Target, a DUF4369 domain-containing protein from Pedobacter: MTIKQILPITLSLCLFMSCKKNNEKVVFNGTYKGKFIEGLTNQLVSVNAEIKFDGTDYIATNGTGIFAVENSQIKFSMAYIATMDYIGNKVLNGDYKFVIKGDSLILDRITSEINYKNQYRLKRMN

Starting minibinder: SEALERWKERLENFDYEDPEKGSEEMIDLMFEALKNPEIQKYVLENLDEILAEIEKALKEAKSPEVKMFVHIVKFKFLGLMEMIKRKRQ

However plausible they seem, all structures and binding effects described here were computed, not measured.

## Mutant 1: K87→R

Binder K87, in helix 4, formed a salt bridge with target D57. Arginine left predicted binding essentially unchanged, and the starting design remained the baseline. R87 made the same bridge, suggesting that either positive side chain served.

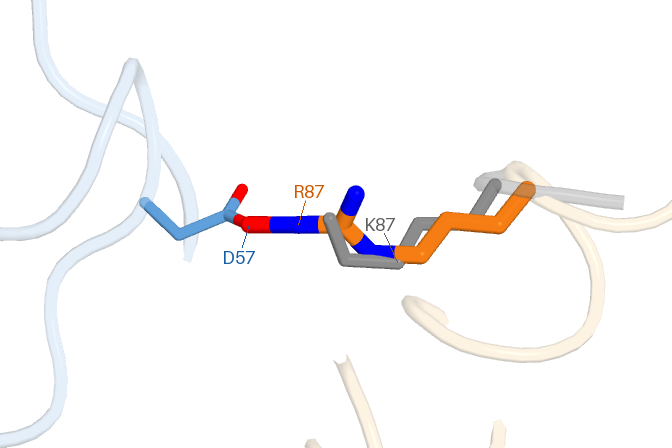
K87→R beside target D57, with the old side chain in gray, the new one in orange and the target residue in blue. Only one of the repeated predictions is pictured each time, with dashes for its possible hydrogen bonds; the discussion ignores those that don't recur across predictions.

## Mutant 2: I72→L

Binder I72, also in helix 4, rested against target Y86. Predicted binding was stronger with leucine, and this mutant became the baseline. L72 still touched Y86, but contacts shifted elsewhere: binder F31 gained target D57 and Y58, and binder F75 gained target M78, while binder D28 no longer lay close to the like-charged target E50. Moving the side chain's branch point may have let the helices settle more favorably.

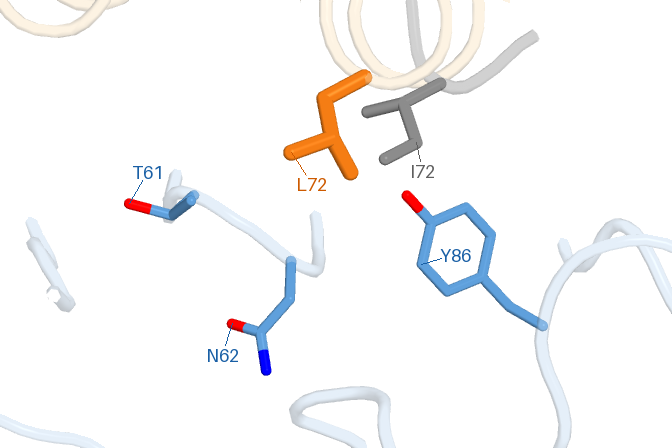
I72→L with target T61, N62 and Y86.

## Mutant 3: L34→F and E82→D

Binder L34, in helix 2, touched target D57, while E82, in helix 4, lay against target A79 and Y80. The pair was predicted to weaken binding greatly and was dropped. The mutant could not be placed reliably on the target, so no contacts explained the loss. Either the bulkier ring or the shorter acid could have been responsible.

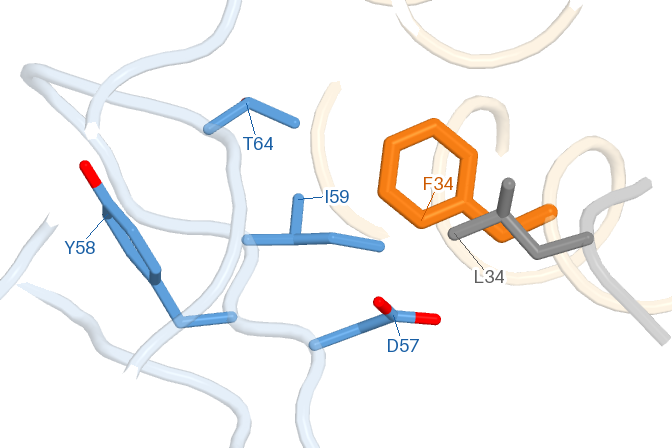
L34→F with target D57, Y58, I59 and T64.

## Mutant 4: D28→T and F31→Q

In binder helix 2, D28 formed a salt bridge with target K52, and F31 covered target K52, D54, D57, Y58 and I59. These substitutions were expected to hurt badly, and the baseline stood. No dependable complex emerged. Removing a charge and a broad nonpolar surface together probably undermined the helix's hold on the target's strands.

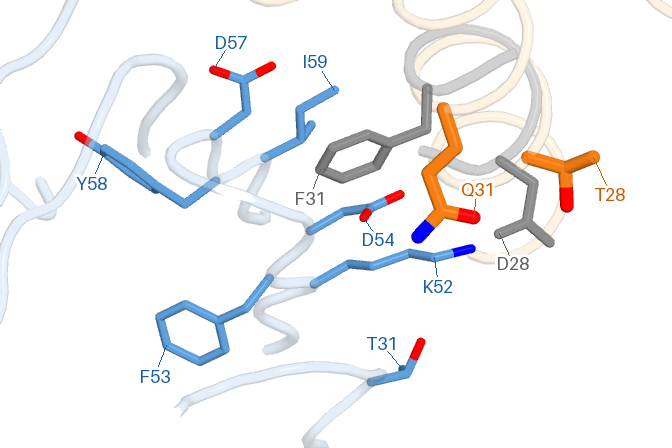
F31→Q and D28→T, overlaid on the baseline pose, with target T31, K52, F53, D54, D57, Y58 and I59.

## Mutant 5: I27→L and D28→R

Binder I27 sat against target E50, K52, I59 and A60, next to the bridge from binder D28 to K52. Predicted binding was far weaker, and neither substitution was kept. The binder's position became uncertain. Arginine facing the target's lysine would plausibly be repelled, although the reshaped side chain at 27 may also have fitted poorly.

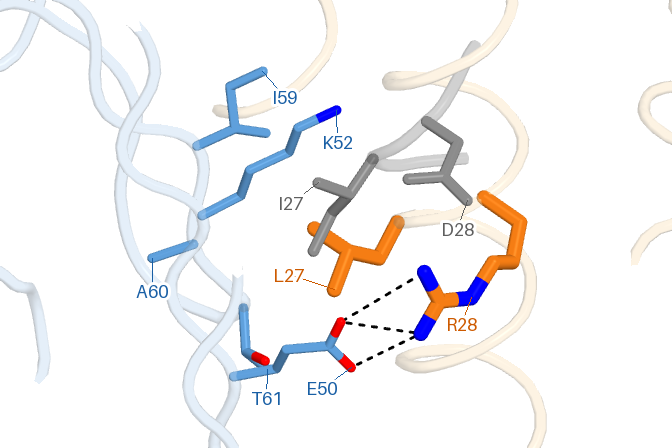
I27→L and D28→R with target E50, K52, I59, A60 and T61.

## Mutant 6: F75→M and L78→E

In binder helix 4, F75 contacted target N62, M78, Y80, A82 and V91, and binder L78 leaned on the same Y80. The mutant was predicted to weaken binding and was set aside. Binder M75 only grazed target M78, A82 and V91, binder E78 stayed against target Y80, and binder L72 lost target Y86. Looser packing or a charge pressed against the aromatic ring could have caused the decline.

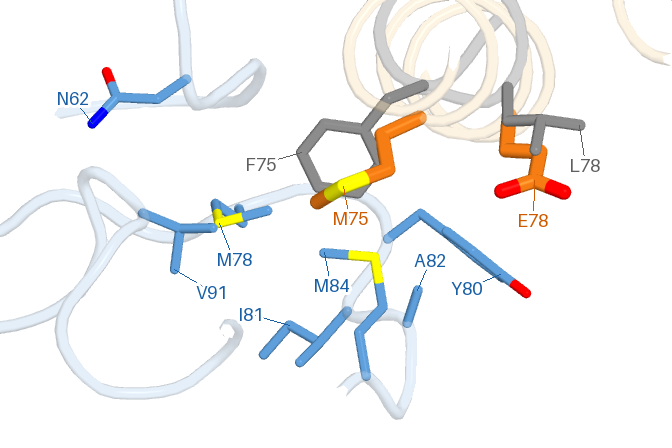
F75→M and L78→E with target N62, M78, Y80, I81, A82, M84 and V91.

## Mutant 7: F31→Y and R86→E

Binder F31 lay across the target's strands around K52 and I59, and R86, late in helix 4, touched target A79. Predicted binding fell sharply, so the baseline was retained. There was no trustworthy pose to inspect. The added hydroxyl might have lacked room or a partner, but the charge reversal at 86 was another possible cause.

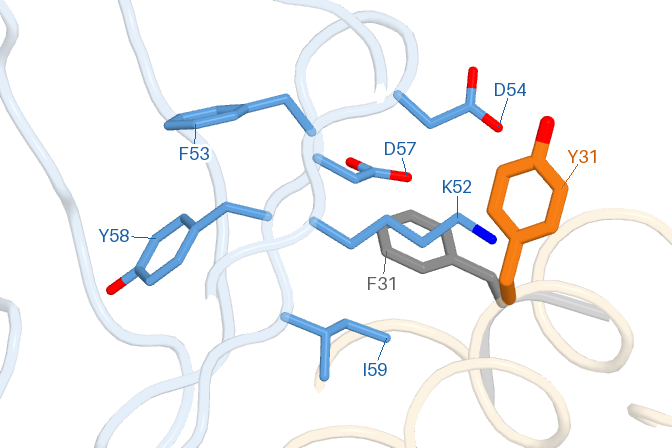
F31→Y, overlaid on the baseline pose, with target K52, F53, D54, D57, Y58 and I59.

## Mutant 8: K87→R

Binder K87, still paired with target D57, was replaced with arginine in the design carrying L72. Predicted binding was about the same, and lysine stayed. R87 preserved the salt bridge, while binder L72 lost its contact with target Y86. The two basic residues again appeared interchangeable.

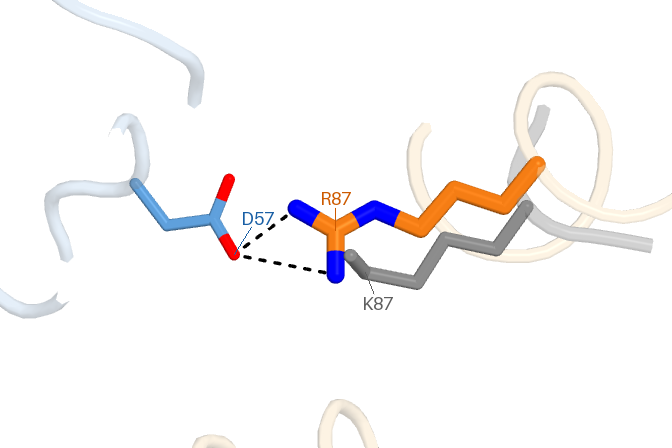
K87→R with target D57.

## Mutant 9: R6→K and F14→I

Neither R6, in binder helix 1, nor F14, in a binder loop, had a consistent contact with the target. Together the substitutions were predicted to strengthen binding, and both entered the baseline. K6 and I14 made no consistent contact either, so the interface did not explain the gain. An effect on the binder's own fold was possible.

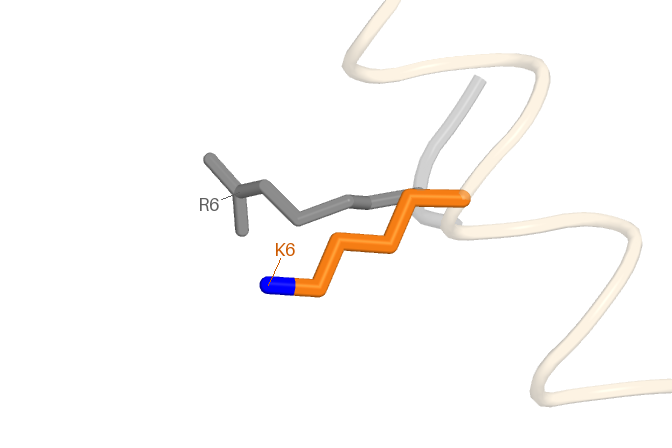
R6→K, with no target residue near enough to be drawn.

## Mutant 10: I27→L and K76→R

Binder I27 touched target E50, K52, I59 and A60, while K76, in helix 4, hydrogen-bonded to the backbone of target T61. This combination was expected to hurt severely and was discarded. L27 kept target E50 and I59 but lost K52 and A60. R76 bonded to target T61 and the A60 backbone. Leucine's poorer fit was a reasonable suspect, since mutant 5 also carried it, but it was never tested alone.

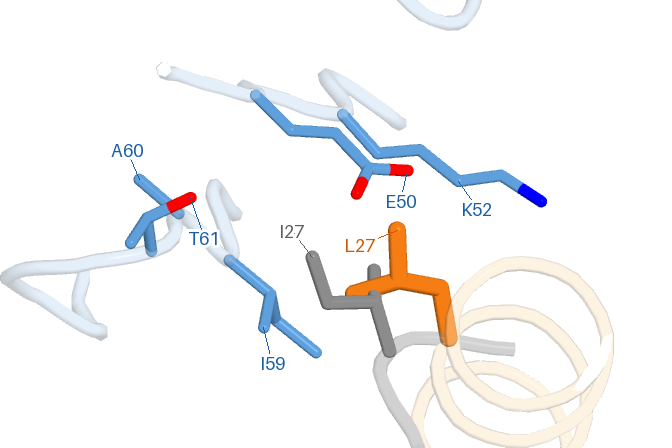
I27→L with target E50, K52, I59, A60 and T61.

## Mutant 11: K35→L and G79→I

Binder K35, in helix 2, formed a salt bridge with target D54, and G79, in helix 4, lightly brushed target T64, A79 and Y80. Predicted binding was much weaker, leaving the baseline in place. No bound arrangement was well supported. Isoleucine may have crowded a gap that suited glycine, and leucine could not have maintained the salt bridge.

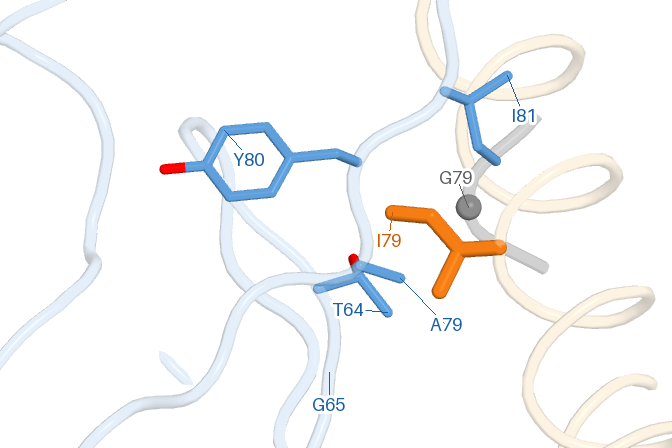
G79→I with target T64, G65, A79, Y80 and I81.

## Mutant 12: K35→R and E82→A

Binder K35 paired with target D54, and binder E82 rested on target A79. The substitutions were predicted to weaken binding and were not carried forward. R35 kept the bridge and binder A82 still touched target A79, so the contacts offered no clear explanation.

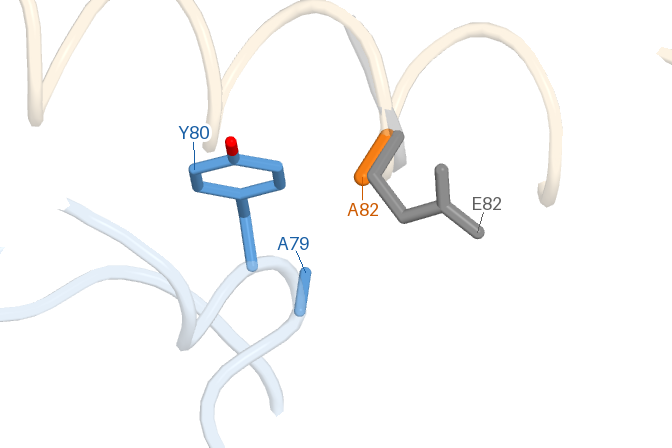
E82→A with target A79 and Y80.

## Mutant 13: F75→L and K76→N

Binder F75 reached target N62, M78, Y80, A82 and V91, while its neighbor K76 touched target T61 and bonded to its backbone. Predicted binding was far stronger, and the mutant became the baseline.

N76 hydrogen-bonded to the backbone of target A60, T61, G63 and T64, and to the T64 side chain. L75 retained only target Y80. Binder S23 and F69 both gained contact with target T61, while binder K87 lost its bridge to target D57. Asparagine's short amide can both donate and accept hydrogen bonds, which probably suited this loop's exposed backbone. The smaller leucine may have allowed a closer approach, but the contributions were not separated.

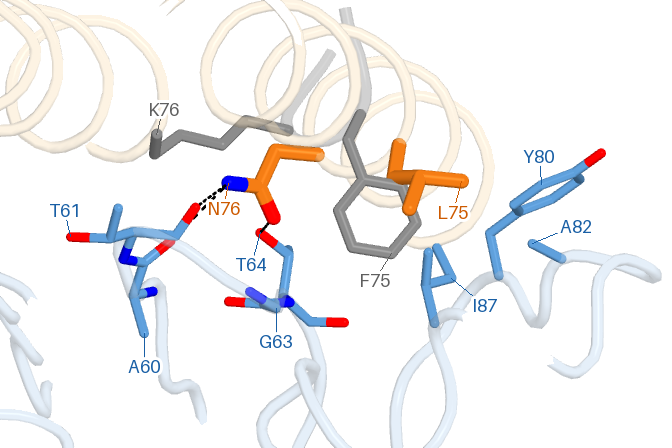
F75→L and K76→N with target A60, T61, G63, T64, Y80, A82 and I87.

## Mutant 14: N76→S

Binder N76 held a hydrogen-bond network spanning target A60 to T64. Serine was expected to hurt, so asparagine remained. S76 still bonded to the backbone of target A60, T61 and G63, but reached T64 only through its own backbone and no longer packed against G63. This single substitution suggested that the amide filled and bonded the loop better than a small hydroxyl.

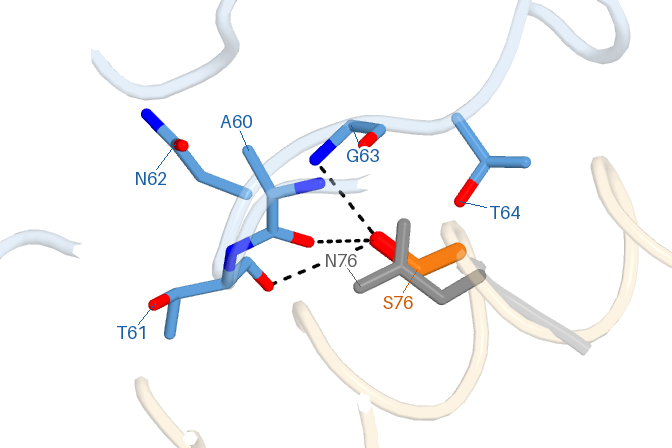
N76→S with target A60, T61, N62, G63 and T64.

## Mutant 15: D28→Y and M83→Y

Binder D28 bridged to target K52, and M83, in helix 4, nestled among target D57, G65, I66 and A79. With tyrosine at both sites, predicted binding was much weaker, and the baseline held. The complex was too uncertain to interpret. A rigid ring may not have fitted where flexible methionine did, and the charge at 28 was also gone.

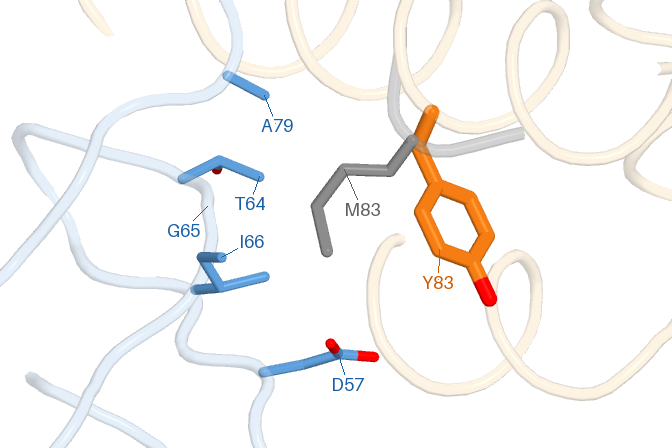
M83→Y, overlaid on the baseline pose, with target D57, T64, G65, I66 and A79.

## Mutant 16: E24→H and L78→V

Binder E24, in helix 2, formed a salt bridge with target K33, and binder L78 touched target Y80. Predicted binding hardly moved, and the substitutions were not adopted. H24 hydrogen-bonded to target E50, and V78 stayed on Y80. Binder E20 took over the bridge to target K33, while binder D28 lost its bridge to target K52. The polar gains and losses may have roughly cancelled.

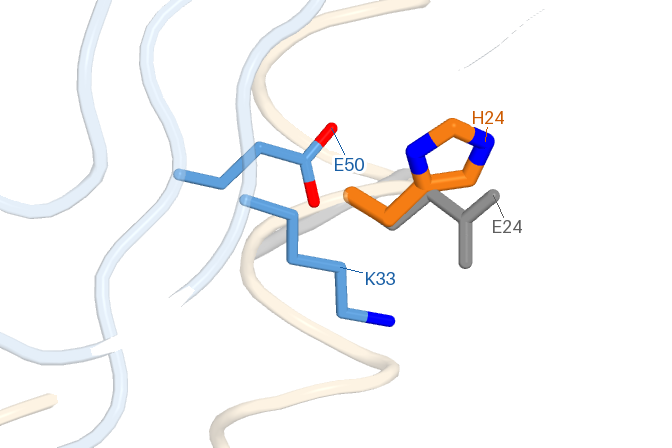
E24→H with target K33 and E50.

## The final design and what the predictions favored

The best design was mutant 13, which carried R6→K, F14→I, I72→L, F75→L and K76→N and was predicted to bind far more strongly than the start.

Final sequence: SEALEKWKERLENIDYEDPEKGSEEMIDLMFEALKNPEIQKYVLENLDEILAEIEKALKEAKSPEVKMFVHLVKLNFLGLMEMIKRKRQ

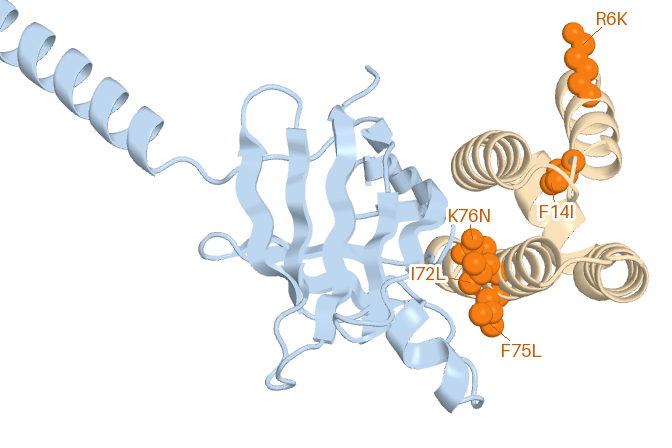
The final complex, with the target in pale blue, the binder in pale orange and side chains that differ from the start as orange spheres.

On binder helix 2, the predictions favored a nonpolar center of I27, M30 and F31 over target I59. Complementary charges surrounded it, with binder E24, D28 and K35 facing target K33, K52 and D54, respectively. Every mutant that altered binder position 27, 28 or 31 was expected to hurt greatly, although each carried two substitutions, and mutant 16 lost the D28 bridge at no net cost.

On helix 4, they favored asparagine at 76 to bond with the target backbone from A60 to T64, along with leucines at 72 and 75. An aliphatic residue at 78 suited target Y80, and the best design retained G79, E82, M83 and R86. Lysine and arginine served equally at 87.

The predictions argued against bulky replacements at binder positions 34, 79 and 83, added polarity at 31, an acid at 78, shorter side chains at 82 and reversed charges at 28 or 86, though all these cautions came from paired substitutions. The cleanest preferences, each isolated by a single change, were leucine over isoleucine at 72 and asparagine over serine at 76.